# Antibody Fv variants against a GYD domain-containing protein

The target is a GYD domain-containing protein from Candidatus Pelagibacterales.

Target sequence: MAKFFLMGNFTEKAFAGFLKDPGSDRSEVARKCSESVGAEMKSYTYLRGPYDFIVETHGTFEQMAAIKMATEGSGALKNIAICEETPMNEIANHATKVSSGYKAPGQ

Starting Fv, numbered sequentially along each chain: VH: EVTLKESGPALVKPTQTLTLTCTFSGFSPSTDLLNVGWIRQPPGKALEWLANIYQLDFKYYNPSLKNRLTISKDTSKNQVVLTMTNMDPVDTATYYCARIKGNWFDVWGQGTMVTVSS VL: DIQMTQSPSSLSASVGDRVTITCLASEDIDDYLAWYQQKPGKAPKLLIYAASTLQSGVPSRFSGSGSGTDYTLTISSLQPEDFATYYCQQSGDPLWTFGGGTKVEIK

All structures and changes in binding described here come from computation, not measurement.

## Heavy-chain S30G

Heavy-chain S30, in CDR-H1, hydrogen-bonds through its backbone to target K32. On a quick pass, S30G seems neutral for predicted binding, so the starting design remains the current lead. The glycine only grazes K32, which suggests that neither the bond nor the serine side chain contributes much.

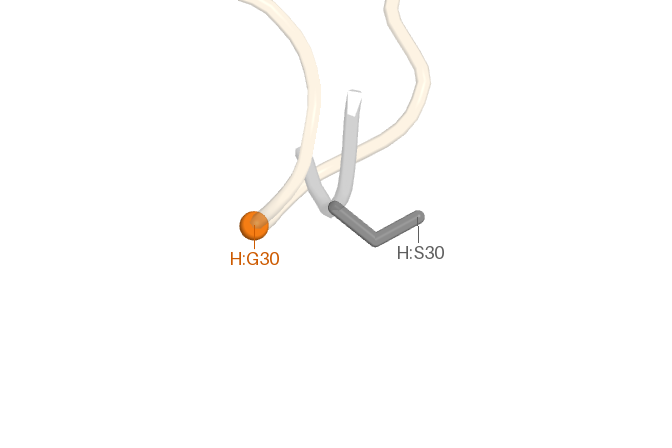
Heavy-chain S30G, with no target residue near enough to draw; close-ups show the old side chain in gray, the new one in orange and target residues in blue. The close-ups each come from a single predicted structure, whose polar contacts are dashed; the text counts only contacts that most of the models share.

## Heavy-chain L56M

Heavy-chain L56, in CDR-H2, rests against target S36 and V37 and shares a backbone hydrogen bond with S36. L56M gives a better predicted binder and becomes the current lead. Methionine keeps the same contacts, so they do not explain the gain. Its flexible, unbranched side chain may simply fit this helical surface more comfortably.

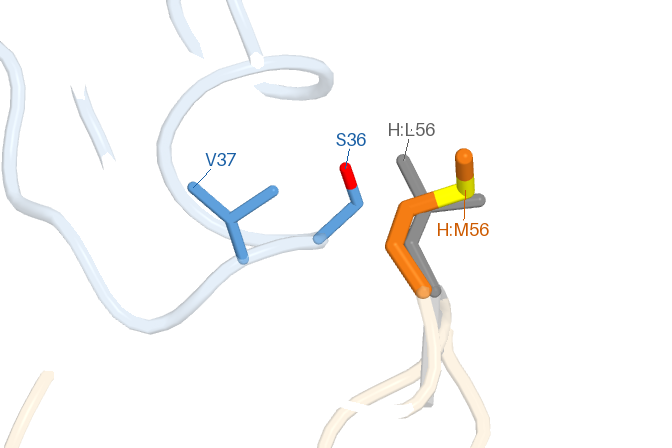
Heavy-chain L56M beside target S36 and V37.

## Heavy-chain S28D and G102T

Neither heavy-chain S28, in CDR-H1, nor G102, in CDR-H3, has a steady contact with the target. S28D and G102T are evaluated together, and the predicted effect on binding is favorable. Both join the current lead.

D28 makes no lasting contact, while T102 hydrogen-bonds to target E35 and lies against E40. Elsewhere, the heavy-chain T31 backbone gains a hydrogen bond to target K32, and light-chain Y32 gains one to target K42. Threonine, with a hydroxyl suited to a carboxylate and a methyl for packing, is the likelier contributor, but this variant does not separate the swaps.

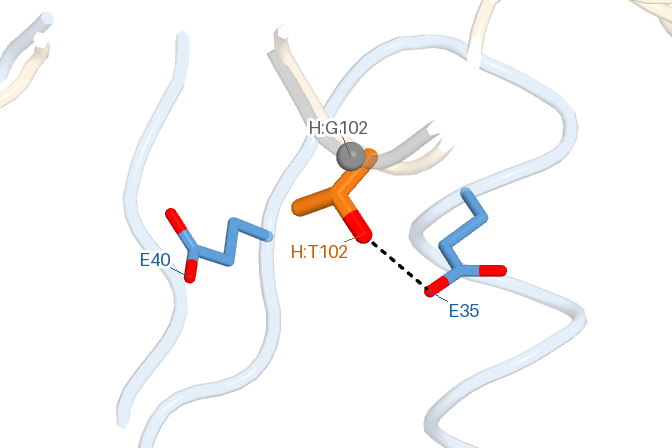
Heavy-chain G102T with target E35 and E40.

## Heavy-chain F58S

Heavy-chain F58, in CDR-H2, sits against the helical target residues V37, E62, Q63 and A66. Introduced into the current lead, F58S produces a large loss in predicted binding and is dropped. Serine barely reaches V37, and light-chain Y32 loses its bond to target K42. The phenyl ring probably covers nonpolar surface that a small polar side chain leaves exposed.

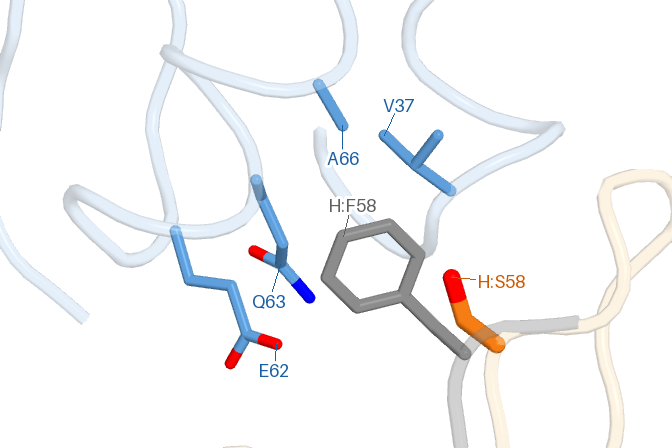
Heavy-chain F58S with target V37, E62, Q63 and A66.

## Heavy-chain Y60N

Heavy-chain Y60, also in CDR-H2, hydrogen-bonds to target Q63. At first look, Y60N seems to hurt predicted binding, and it is not kept. Asparagine finds no stable partner, and light-chain P94 loses its packing against target T60. Although an amide can form hydrogen bonds, this one is probably too short to span the gap that tyrosine bridges.

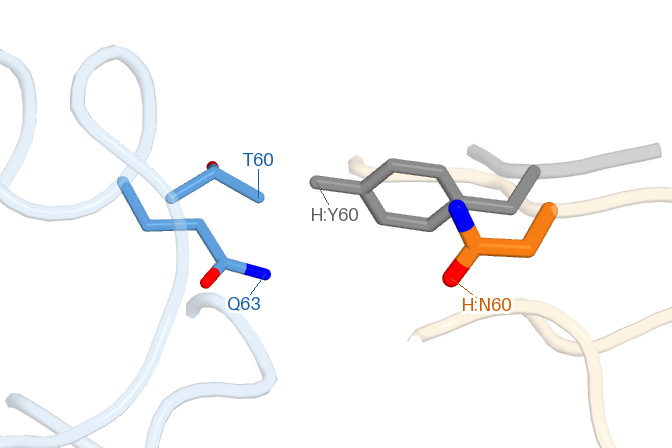
Heavy-chain Y60N near target T60 and Q63.

## Heavy-chain Y60L and light-chain Y32Q

This variant replaces heavy-chain Y60, the partner of target Q63, along with light-chain Y32, a CDR-L1 residue that leans on target M1 and hydrogen-bonds to E40, K42 and H58. Y60L with Y32Q makes a far worse predicted binder, and the current lead stands.

The complex cannot be modelled reliably, so the new contacts are unknown. Removing a tyrosine from each chain may loosen separate parts of the interface at once, though neither swap can be blamed alone.

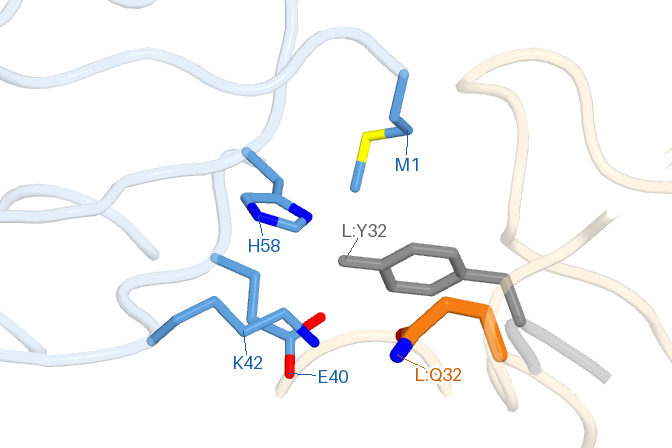
Light-chain Y32Q with target M1, E40, K42 and H58.

## Heavy-chain N103T

Heavy-chain N103, in CDR-H3, hydrogen-bonds to E40 on a target strand. N103T is assessed for its effect on binding, and the computed call is neutral, so asparagine stays. Threonine gives up the bond and only brushes target M1. The bond therefore appears to be worth little, perhaps because water serves the glutamate about as well.

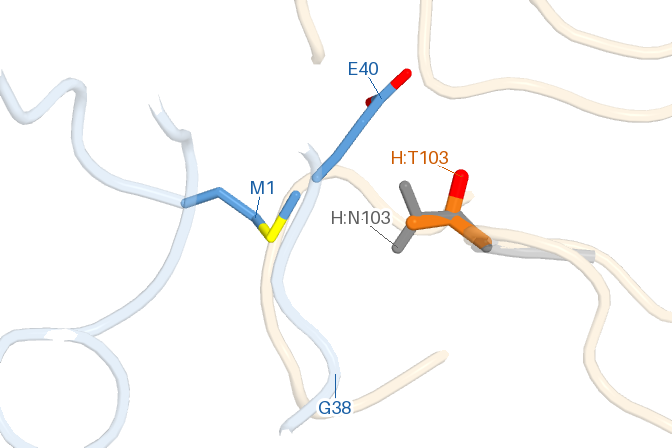
Heavy-chain N103T with target M1, G38 and E40.

## Heavy-chain D28N

Heavy-chain D28, which arrived alongside T102, has no consistent target contact. Placed in the current lead, D28N produces no net change in predicted binding and is not adopted. Asparagine likewise finds no partner, so the negative charge here seems unimportant. Light-chain Y32 loses its bond to target K42 at no evident cost, suggesting that this bond is dispensable too.

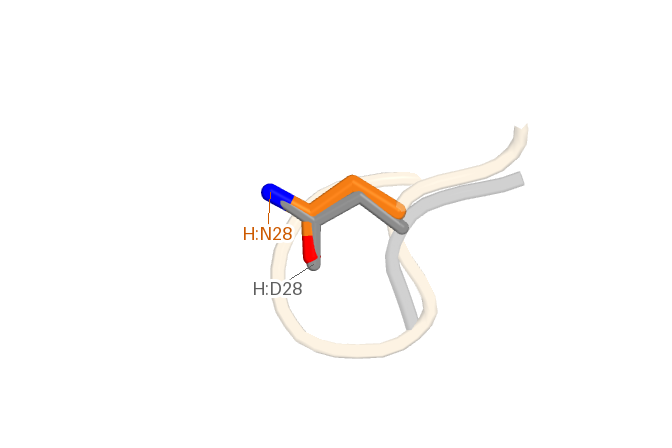
Heavy-chain D28N, with no target residue close enough to show.

## Heavy-chain F58W and light-chain Y32L

Heavy-chain F58 covers target V37, E62, Q63 and A66, while light-chain Y32 engages target M1, E40, K42 and H58. A quick check of F58W with Y32L predicts severe harm to binding, and both are discarded.

No dependable binding arrangement emerges. Tryptophan may be too bulky for the phenylalanine site, and leucine cannot supply tyrosine's side-chain hydrogen bonds. Either or both could account for the result.

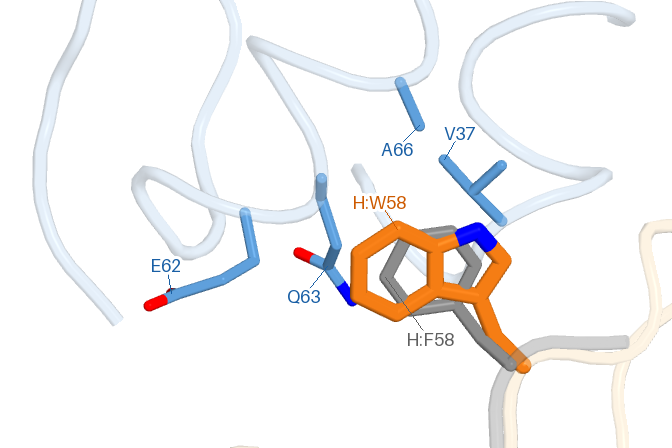
Heavy-chain F58W with target V37, E62, Q63 and A66.

## Heavy-chain Y54G

Heavy-chain Y54, in CDR-H2, lies over target V37 and G38, where a helix gives way to a loop. Y54G yields a much worse predicted binder and is set aside. The Fv can no longer be placed on the target with confidence. Glycine removes the whole side chain, which probably leaves a gap and may also make CDR-H2 more mobile.

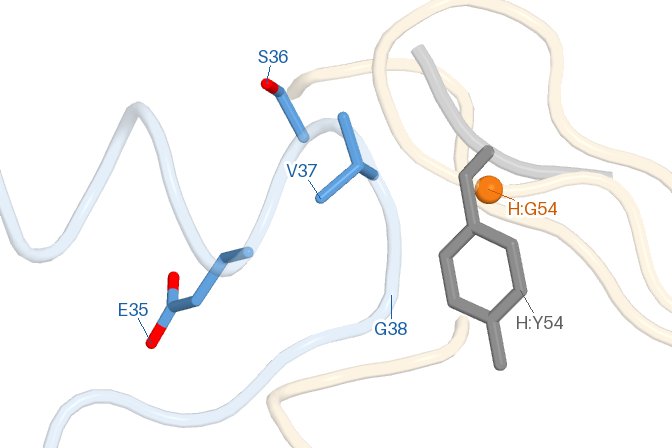
Heavy-chain Y54G laid onto the earlier design's pose, with target E35, S36, V37 and G38.

## Heavy-chain N103Y

This swap puts a large aromatic residue in place of heavy-chain N103, the hydrogen-bond partner of target E40. When N103Y is evaluated for binding, the prediction is unfavorable, and the current lead is unchanged.

Tyrosine packs against target M1 and E40 and bonds to the H58 backbone, while light-chain P94 gains contact with M1. However, hydrogen bonds disappear between heavy-chain T31 and target K32, heavy-chain T102 and target E35, and light-chain Y32 and target E40. The ring seems to win its own contacts by unsettling those of other residues.

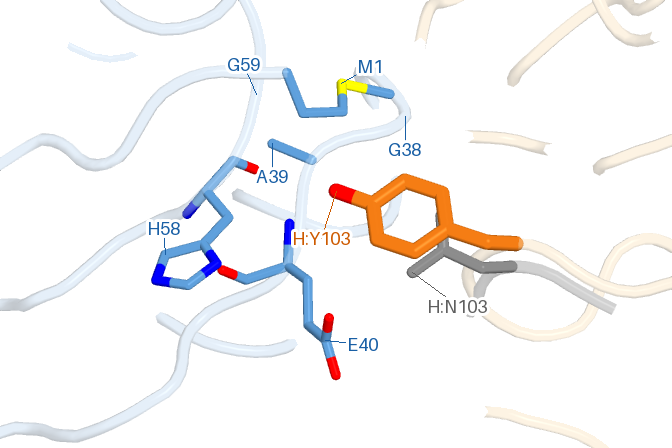
Heavy-chain N103Y among target M1, G38, A39, E40, H58 and G59.

## Heavy-chain Y54F

Y54F removes the hydroxyl from heavy-chain Y54, which rests on target V37 and G38. In the current lead, it leaves predicted binding about the same, so tyrosine is retained.

Phenylalanine preserves the packing, although the bonds from heavy-chain T31 to target K32 and light-chain Y32 to target K42 lapse. Read alongside Y54G, this points to the ring as the useful part of the residue.

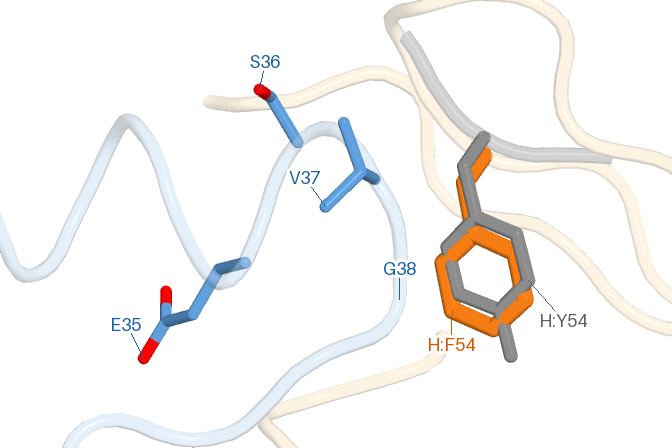
Heavy-chain Y54F with target E35, S36, V37 and G38.

## Heavy-chain T102G and light-chain S91W

Heavy-chain T102 bonds to target E35 and lies against E40, while light-chain S91, in CDR-L3, only skims target M1. On a quick pass, T102G with S91W seems to weaken predicted binding, and neither is carried forward.

G102 hardly touches E35. W91 forms a hydrogen bond to target E40, but light-chain Y32 loses its bonds to E40 and K42. The result fits a useful role for threonine, though tryptophan competing with Y32 could also explain it.

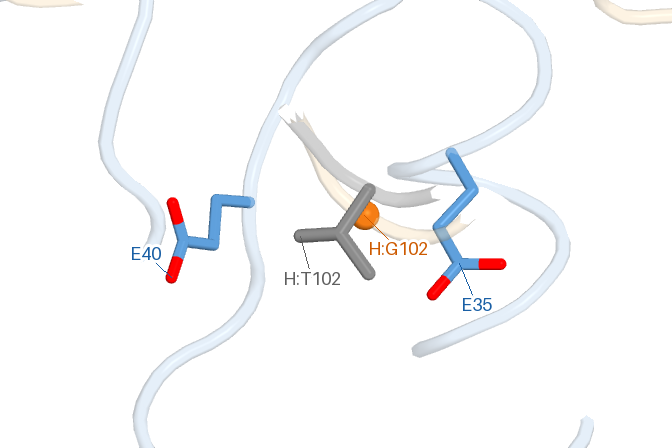
Heavy-chain T102G with target E35 and E40.

## Heavy-chain N35Y

Heavy-chain N35, in CDR-H1, hydrogen-bonds to the backbone of target E35. With N35Y, the Fv is a far worse binder in the prediction, so the swap is rejected. There is no trustworthy model of the new contacts. A short side chain reaching the target's backbone implies a close approach, and tyrosine probably does not fit in that space.

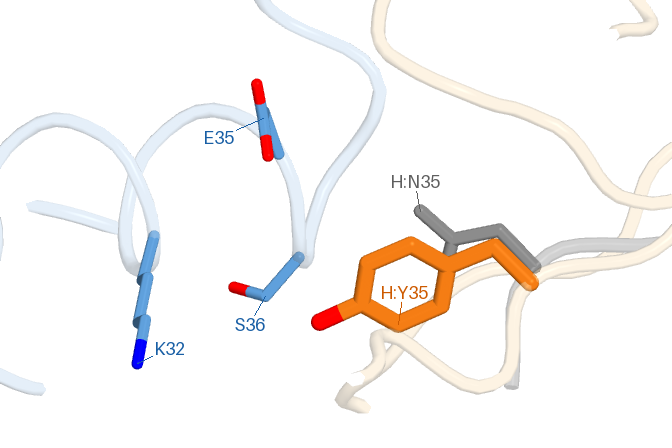
Heavy-chain N35Y with target K32, E35 and S36.

## Heavy-chain N103L

Here heavy-chain N103, which bonds to target E40, gives way to a nonpolar residue of similar size. N103L is evaluated for binding, and the computed call is favorable, making this variant the current lead.

Leucine packs against target M1 and E40, and the only contact lost elsewhere is the bond from light-chain Y32 to target K42. It probably suits the methionine and the glutamate's nonpolar stem. Size appears to matter as well: threonine scarcely reaches this surface, whereas tyrosine reaches it but disturbs more of the surrounding bonds.

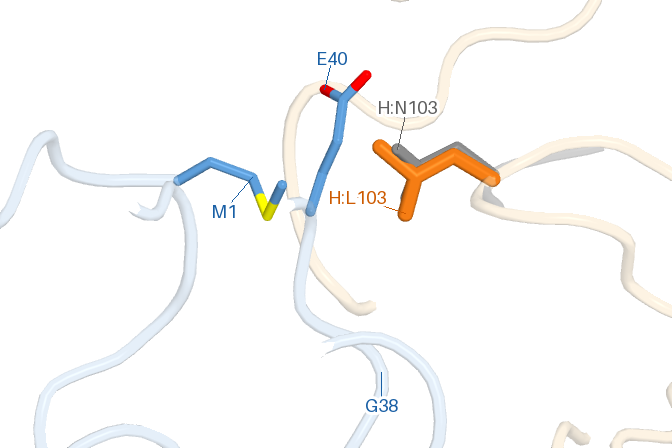
Heavy-chain N103L with target M1, G38 and E40.

## Heavy-chain Y60V and light-chain D30Y

Heavy-chain Y60 bonds to target Q63, and light-chain D30, in CDR-L1, makes only glancing contact with target H58. Introduced into the current lead, Y60V and D30Y produce a large loss in predicted binding and are not kept.

Neither new residue holds a steady contact. Valine lacks tyrosine's reach and hydroxyl, in keeping with the other losses involving Y60, but the share due to D30Y is unresolved.

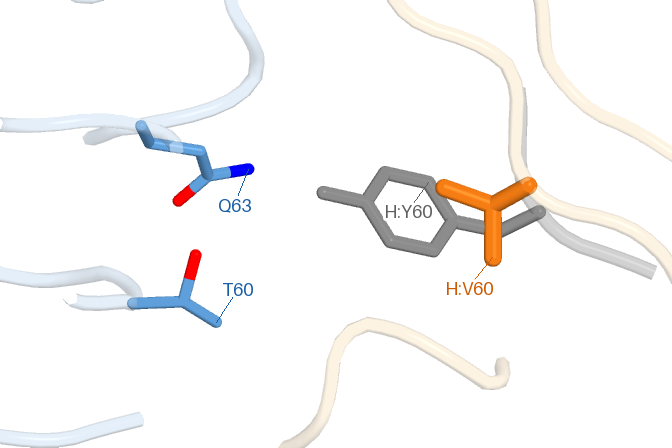
Heavy-chain Y60V near target T60 and Q63.

## The final design

The best variant overall carries heavy-chain S28D, L56M, G102T and N103L, with the light chain unchanged. Its predicted binding is far better than that of the starting design, and its interface is modelled with moderate confidence.

Final sequence: VH: EVTLKESGPALVKPTQTLTLTCTFSGFDPSTDLLNVGWIRQPPGKALEWLANIYQMDFKYYNPSLKNRLTISKDTSKNQVVLTMTNMDPVDTATYYCARIKTLWFDVWGQGTMVTVSS VL: DIQMTQSPSSLSASVGDRVTITCLASEDIDDYLAWYQQKPGKAPKLLIYAASTLQSGVPSRFSGSGSGTDYTLTISSLQPEDFATYYCQQSGDPLWTFGGGTKVEIK

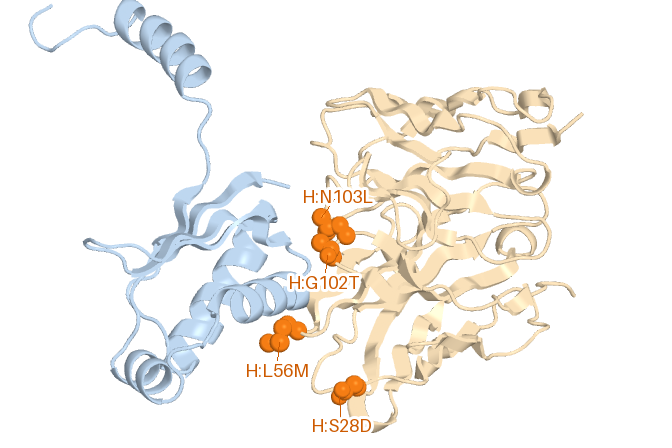
The final complex, with the target in pale blue, the Fv in pale orange and side chains that differ from the start as orange spheres.

## What this target wants from a binder

Around the target's helices, the predictions favor aromatic side chains in heavy-chain CDR-H2. Position 54 takes tyrosine or phenylalanine over target V37 and G38, F58 covers the patch formed by target V37, E62, Q63 and A66, and Y60 reaches target Q63. Methionine is preferred to leucine at heavy-chain 56, which, like its neighbor Q55, pairs backbone to backbone with target S36. Heavy-chain 35 is best left as a compact asparagine facing the target E35 backbone.

Around target M1 and E40, the predictions favor a medium-sized nonpolar residue at heavy-chain 103, with leucine the best of those tried. Heavy-chain T102 and light-chain Y32 offer hydroxyls to the target's glutamates and look worth keeping, although the evidence for each comes from paired swaps. Light-chain G92 and P94 contact target M1 and T60, respectively, and remain untested.

The predictions argue against stripping the rings from heavy-chain 54, 58 or 60, and against putting tyrosine at heavy-chain 35 or 103. Heavy-chain 28 and 30 tolerate the swaps tried, and the bond to target K42 appears optional. A new hydrogen bond is no guarantee of better predicted binding, particularly when a bulky side chain makes it at the expense of existing ones.